Variants of a minibinder against the UPF0102 protein SAMN05421880_10498

The starting design was a 66-residue minibinder that sat with its second strand paired to a strand of the target, the UPF0102 protein SAMN05421880_10498 from Pseudomonadota, and its first helix against a target helix. All structures and binding effects were predicted computationally, without experimental measurement.

Target sequence: MKGSDAEHLAAQFLQRQHLILIEKNYRCRFGEIDLIMRDDTVLVFVEVRMRSNNSFGGAAASITTTKQGKLIRAARHYLIQLNVVPACRFDVVLLTGTHNPEIRWIKNAFGE

Starting design: NNKIGILFVKKDDSVREIINKLIKEGKRTFGVPDEDIQSLKFDLNEKIAVVTDFKGNEYPFKIKIQ

Predicted complex (target, then binder):
């Protein structure tokens, strides 16, 4: 499973859950956001993570403090451009693309 | 835990096609709405698939390859 395929699959999965896709691969000087979605009135910033193997141990769901900081800063940069700032959250979609394919959605994965 | 669904896949189905079939069969066989799905997984070697909802319920399938 390639990175672009993973983001496409994650977007489709969330759209079937009734989220609306706003933007893919938002880039700014602070970082990147894989998917920007809307869940009703809530703006959702989505990090798509792939596991390169089918390892057990659970750490793959965790996002480092450094990565979280970059995502938060990039999200703030996106929000400055909006006239009305909505409620927002950060979600993670985990994908395994090898022998045992899996897609898992983690709502409110991080943030205050 | 007594009910097991049946998922028909073609040998050349992509991961995306199998995921879409599993979502559909989760609704058809077990009544799981799309919005309730937390995770989906499958294993073509062991011929099993599982839908998991946000309440932690698991809905198993046997895979039949056509």
């Amino acid at each position: 499973m390639k990175g672009s395929d993973a983001e496409h699959l994650a977007a489709q999965f969330l759209q079937r859950q009734h989220l609306i896709l706003i933007e893919k691969n938002y880039r700014c000087r602070f970082g990147e956001i894989d998917l920007i979605m809307r869940d009703d009135t809530v703006l959702v910033f989505v990090e798509v993570r792939m596991r390169s193997n089918n390892s057990f141990g659970g750490a793959a769901a965790s996002i480092t403090t450094t990565k979280q900081g970059k995502l938060i800063r990039a999200a703030r940069h996106y929000l400055i451009q909006l006239n009305v700032v909505p409620a927002c959250r950060f979600d993670v979609v985990l994908l395994t693309g090898t022998h045992n394919p899996e897609i898992r959605w983690i709502k409110n994965a991080f943030g205050e | 835990n007594n009910k097991i669904g049946i998922l028909f896949v073609k040998k050349d189905d992509s991961v995306r096609e199998i995921i879409n079939k599993l979502i559909k069969e989760g609704k058809r066989t077990f009544g799981v709405p799309d919005e309730d799905i937390q995770s989906l997984k499958f294993d073509l070697n062991e011929k099993i698939a599982v839908v998991t909802d946000f309440k932690g319920n698991e809905y198993p399938f046997k895979i039949k390859i056509q």

Binder Q38, L40 and F42 formed backbone hydrogen bonds with target W105, I103 and P101, while binder S39, K41 and D43 rested against target R104, E102 and N100. The binder helix met target H8, L9, Q12, R16 and P101, and the following loop reached target F13, R16, Q17 and H18. Each variant was compared with its parent, the best design up to that point.

The first variant changed binder K to G at position 41, where the lysine had rested against target E102. Its bond with the target was predicted to be far weaker than the parent's, and it was set aside. No reliable binding pose emerged. Glycine removed a positive side chain beside an acidic residue and may also have loosened the pairing strand.

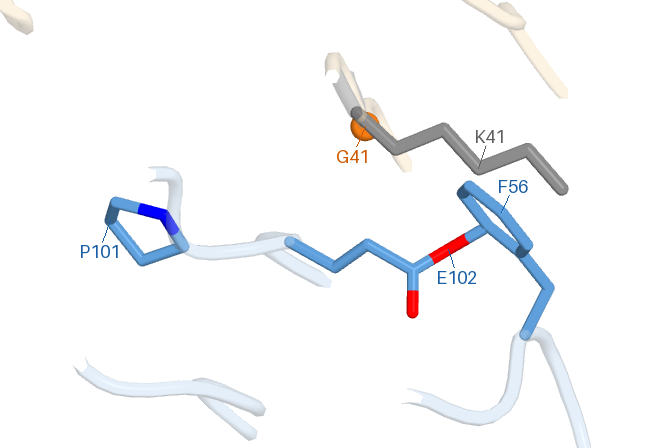
K to G at binder position 41 near target F56, P101 and E102, with the old side chain gray, the new residue orange and target residues blue. These views use one predicted model apiece and draw its polar contacts as dashes; the text follows the consensus of the predictions, so the two can differ.

Binder R to A at position 16 removed an arginine that had hydrogen-bonded to target H8 and lain against H8, L9 and Q12. This form was predicted to grip the target more tightly and became the parent. The alanine only grazed target L9 and Q12, and binder I37 lost its backbone hydrogen bond to target Q17. These lost contacts did not explain the gain, although alanine generally suits a helix.

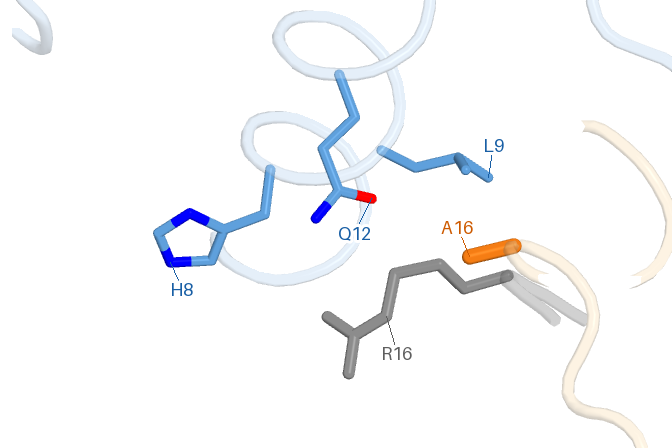
R to A at binder position 16, with target H8, L9 and Q12.

Binder F to I at position 42 replaced a ring that had packed against target P101. The variant performed worse than the parent in the predictions and was dropped. Isoleucine kept both the packing contact and the backbone hydrogen bond to P101, so the difference may have lain in shape, with a flat aromatic face covering proline better than a branched chain.

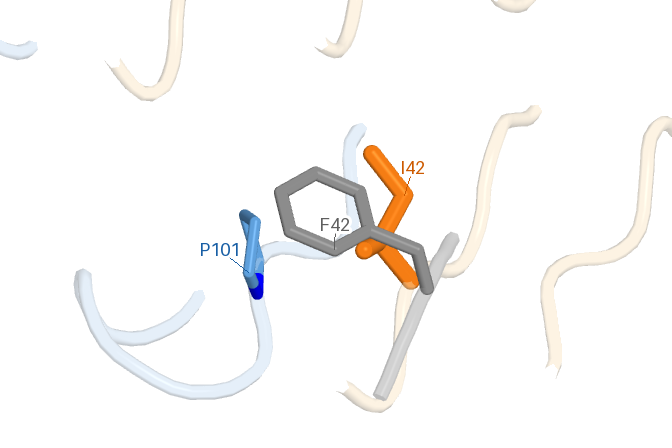
F to I at binder position 42, with target P101.

Binder N to D at position 45 altered a loop residue with no consistent target contact. The predicted consequence was preserved binding, and the parent was kept. The aspartate brushed target H99, apparently too lightly to matter.

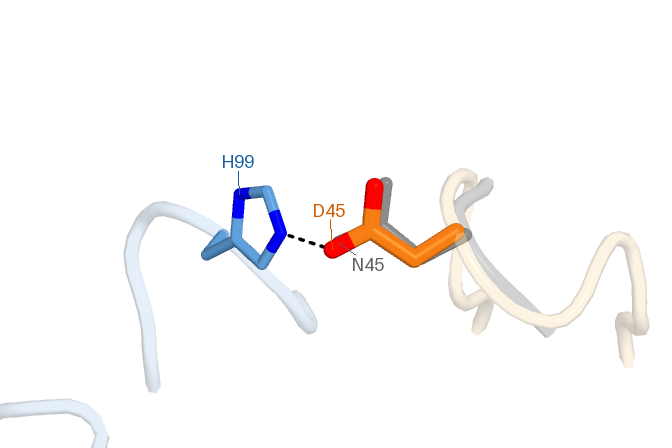
N to D at binder position 45, with target H99.

Binder L to I at position 44 changed the adjacent loop residue, which also lacked a steady partner on the target. The modelled bond was about as strong as in the parent, and the mutation was not retained. Isoleucine likewise made no lasting contact, which probably explained the tolerance.

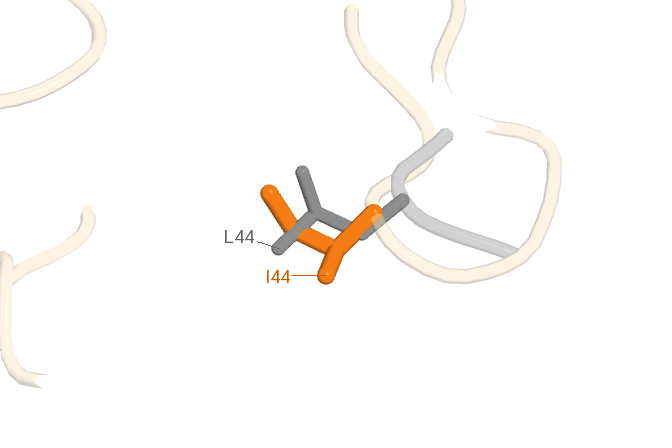
L to I at binder position 44, with no target residue near enough to be drawn.

Binder F to D at position 54 replaced a loop phenylalanine that had leaned on target W105 and K107. This form was predicted to grip the target far less tightly and was discarded. It could not be placed on the target with confidence. Although aspartate might have attracted the lysine, it probably could not replace a broad nonpolar surface against the tryptophan.

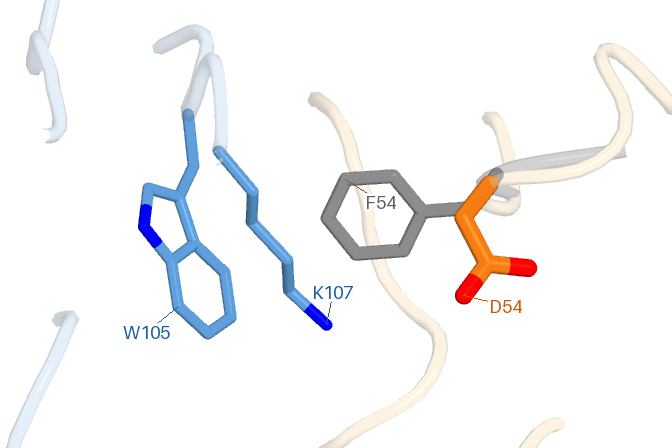
F to D at binder position 54, with target W105 and K107.

Binder K to L at position 41 exchanged the lysine beside target E102 for a hydrophobic residue. The variant was computed to perform far worse than the parent, which stayed in place. No dependable complex was obtained. Since leucine suits strands yet failed as glycine had, backbone flexibility alone seemed an insufficient explanation, and the charge or reach of lysine probably mattered.

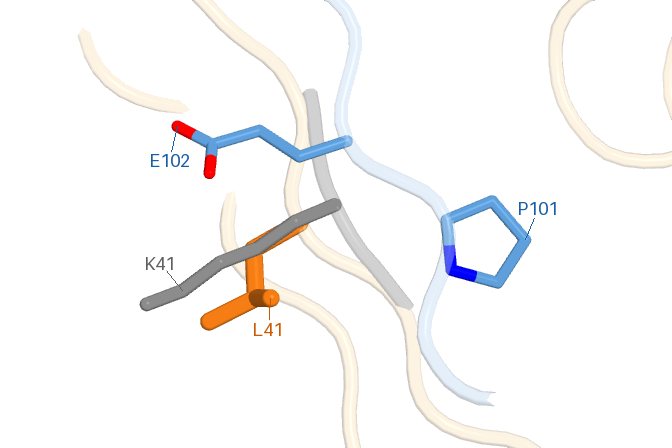
K to L at binder position 41, overlaid on the parent's pose, with target P101 and E102.

The next variant combined binder D to L at position 34 with K to S at position 41. In the parent, the aspartate only skimmed target R16, Q17 and H18, and the lysine lay against target E102. The predicted consequence was greatly weakened binding, and neither mutation was kept. The binding pose was uncertain. Loss of the lysine could have sufficed, given the other substitutions there, so the effect of the leucine remained unknown.

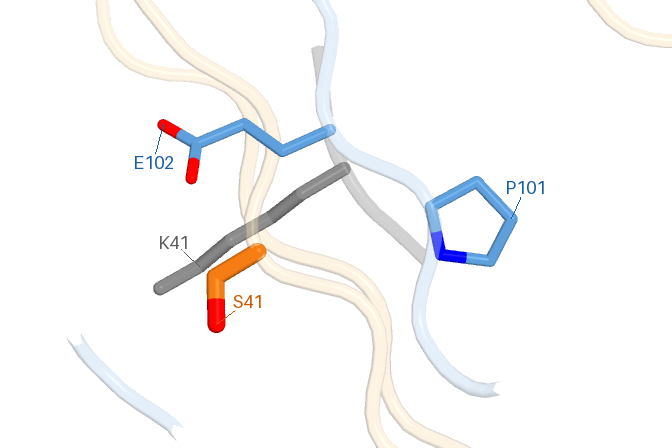
K to S at binder position 41, overlaid on the parent's pose, with target P101 and E102.

Binder D to T at position 43 changed the strand residue that had contacted target N100. The computed bond with the target was far weaker than in the parent, and the variant was rejected. With no trustworthy pose, contacts offered no explanation. Threonine usually favors strands, which suggested that the charge or shape of aspartate was important here.

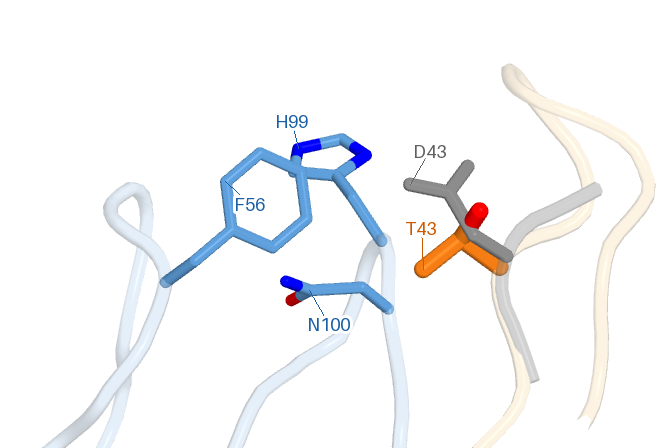
D to T at binder position 43, overlaid on the parent's pose, with target F56, H99 and N100.

Binder F to Y at position 54 added a hydroxyl to the ring lying against target W105 and K107. This form was expected to hold the target far less tightly and was not carried forward. Tyrosine still touched K107 and hydrogen-bonded to the W105 backbone, but no longer packed against W105. Together with the aspartate result, this suggested that nonpolar contact with the tryptophan was worth more than an added polar interaction.

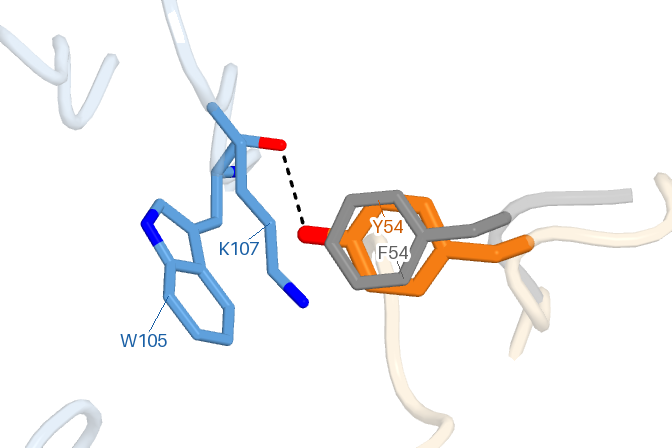
F to Y at binder position 54, with target W105 and K107.

Binder K to D at position 24 was paired with D to P at position 34. The helix lysine had made no stable target contact, and the loop aspartate had only glancing contact with target R16, Q17 and H18. The variant performed far better in the predictions and became the parent. Binder D24 formed a salt bridge with target R16, and the backbone of binder P34 hydrogen-bonded to target Q17. The charge reversal plausibly complemented the arginine while proline steadied the loop, but neither mutation was tested alone.

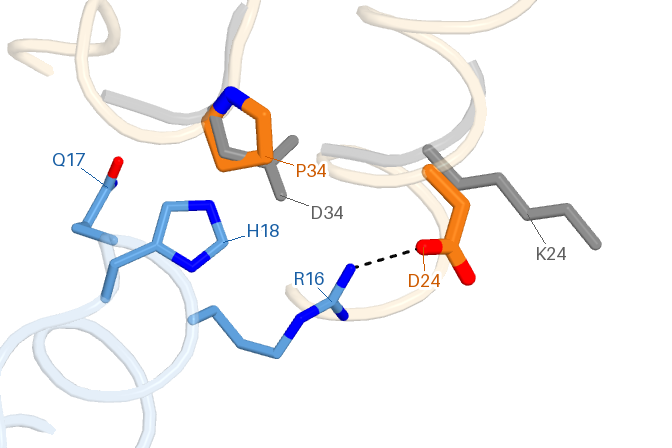
K to D at binder position 24 and D to P at position 34, with target R16, Q17 and H18.

Binder Q to Y at position 38 altered a strand residue that had engaged target W105 through a backbone hydrogen bond. The computed consequence was weakened binding, so glutamine was retained. Tyrosine kept that bond and added packing against target R104 and W105. The contacts did not account for the decline, and a larger contact surface was evidently no guarantee of improvement.

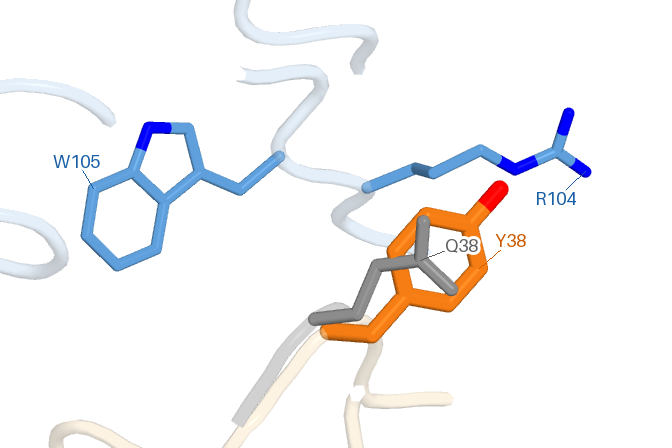
Q to Y at binder position 38, with target R104 and W105.

Binder I to T at position 19 was combined with L to N at position 40. The isoleucine had touched target L9, while the leucine had nestled against target F13 and I103 and shared a backbone hydrogen bond with I103. The predicted bond with the target was far weaker than the parent's, and both mutations were dropped. No convincing bound arrangement was found. Both placed polar groups against a hydrophobic patch, a likely cost that could not be apportioned between them.

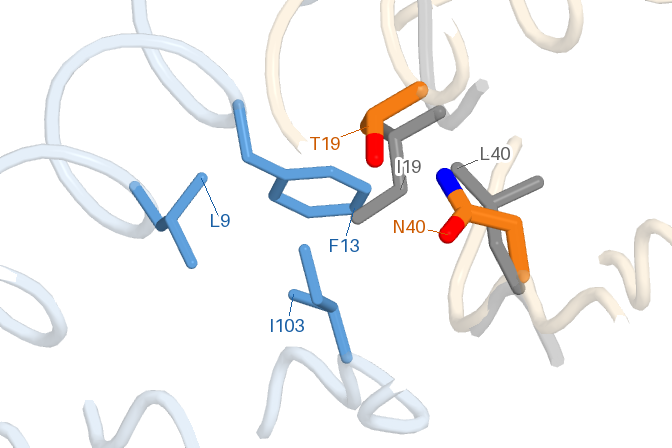
I to T at binder position 19 and L to N at position 40, with target L9, F13 and I103.

Binder F to D at position 42 put a small acid in place of the ring covering target P101. This form was modelled as gripping the target far less tightly, and the parent stood. Its placement on the target was unresolved. Isoleucine had been less damaging, consistent with a site that preferred a nonpolar side chain, especially an aromatic one.

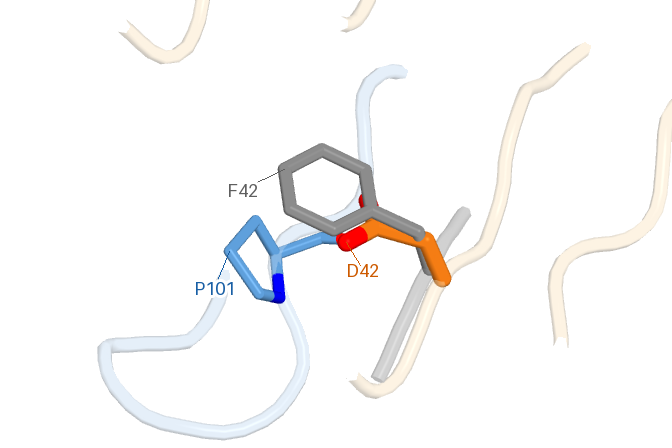
F to D at binder position 42, overlaid on the parent's pose, with target P101.

Binder I to V at position 48 shortened a third-strand residue that had no persistent target contact. Predicted performance was on par with the parent, which was kept. Valine also stayed clear of the target, and the binder apparently tolerated the missing methyl group.

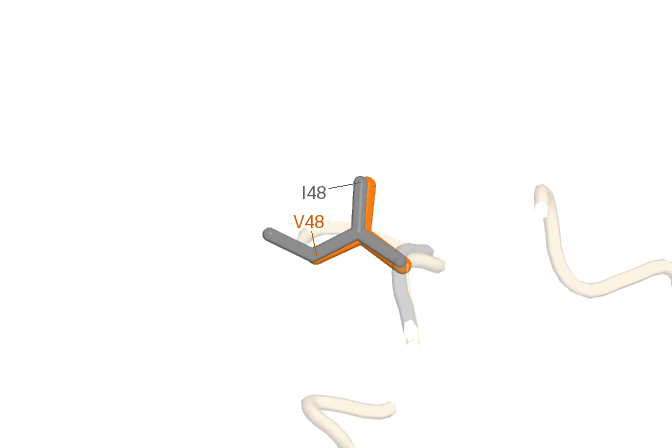
I to V at binder position 48, with no target residue near enough to be drawn.

Binder I to F at position 19 enlarged the helix residue that had rested on target L9. The predicted consequence was strengthened binding, and this variant became the parent. The ring packed against target P101, E102 and I103. Its greater reach probably let the binder helix brace the same target segment that the binder strand paired with, while keeping the patch nonpolar.

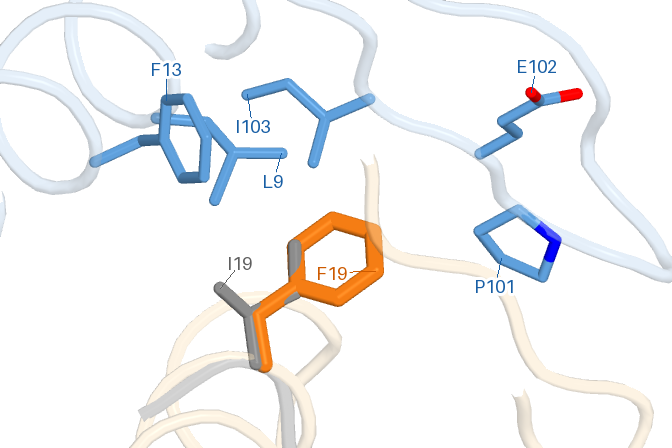
I to F at binder position 19, with target L9, F13, P101, E102 and I103.

Binder D to S at position 12 was made together with N to D at position 20. The loop aspartate had no regular target contact, whereas the helix asparagine had hydrogen-bonded to target R16. The modelled bond with the target was about as strong as in the parent, and neither mutation was adopted. Binder S12 gained no steady contact, and binder D20 formed a salt bridge with target R16. With binder D24 already engaging that arginine, another acid may have added little, though the two mutations were not separated.

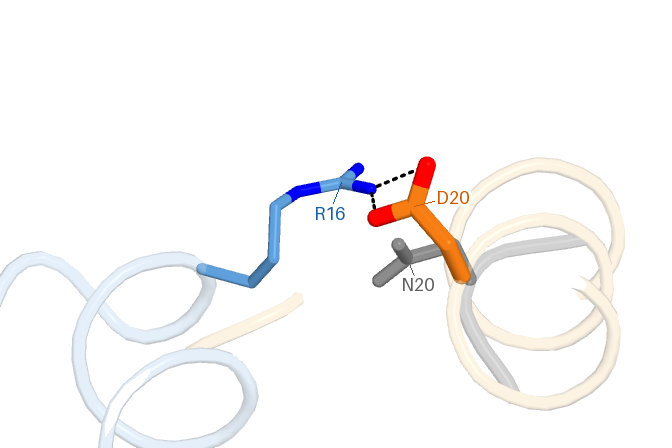
N to D at binder position 20, with target R16.

The best design overall carried R to A at position 16, I to F at position 19, K to D at position 24 and D to P at position 34. It was predicted to bind far better than the starting design, and its interface was modelled with confidence.

Final design: NNKIGILFVKKDDSVAEIFNKLIDEGKRTFGVPPEDIQSLKFDLNEKIAVVTDFKGNEYPFKIKIQ

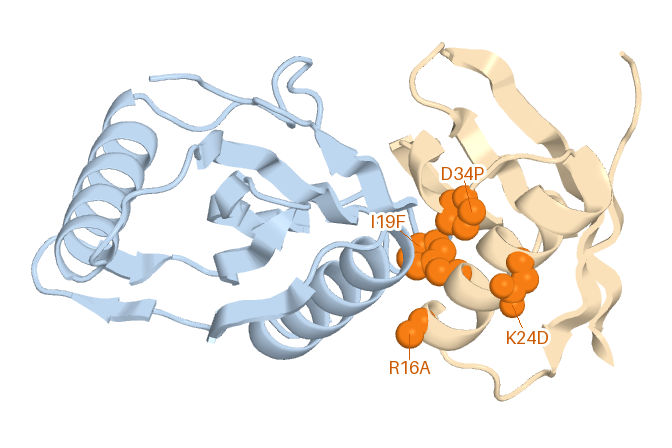
The whole final complex, with the target pale blue, the binder pale orange and side chains that differ from the start shown as orange spheres.

Taken together, the predictions favored a binder strand paired through positions 38, 40 and 42 with target W105, I103 and P101, and supported by nonpolar side chains. These were binder F42 on target P101, L40 on F13 and I103, F19 across P101 to I103, and F54 on W105 and K107. Along that strand they also favored lysine at position 41 beside target E102 and aspartate at position 43 beside target N100. Facing the target helix, alanine was preferred to arginine at binder position 16, and an acid at position 24 for target R16 was favored jointly with proline at position 34 near target Q17. The predictions argued against replacing binder K41 or D43, giving up the ring at position 42, adding even a hydroxyl at position 54, making positions 19 and 40 polar together, or placing tyrosine at position 38. Conservative mutations at binder positions 44, 45 and 48 made little predicted difference.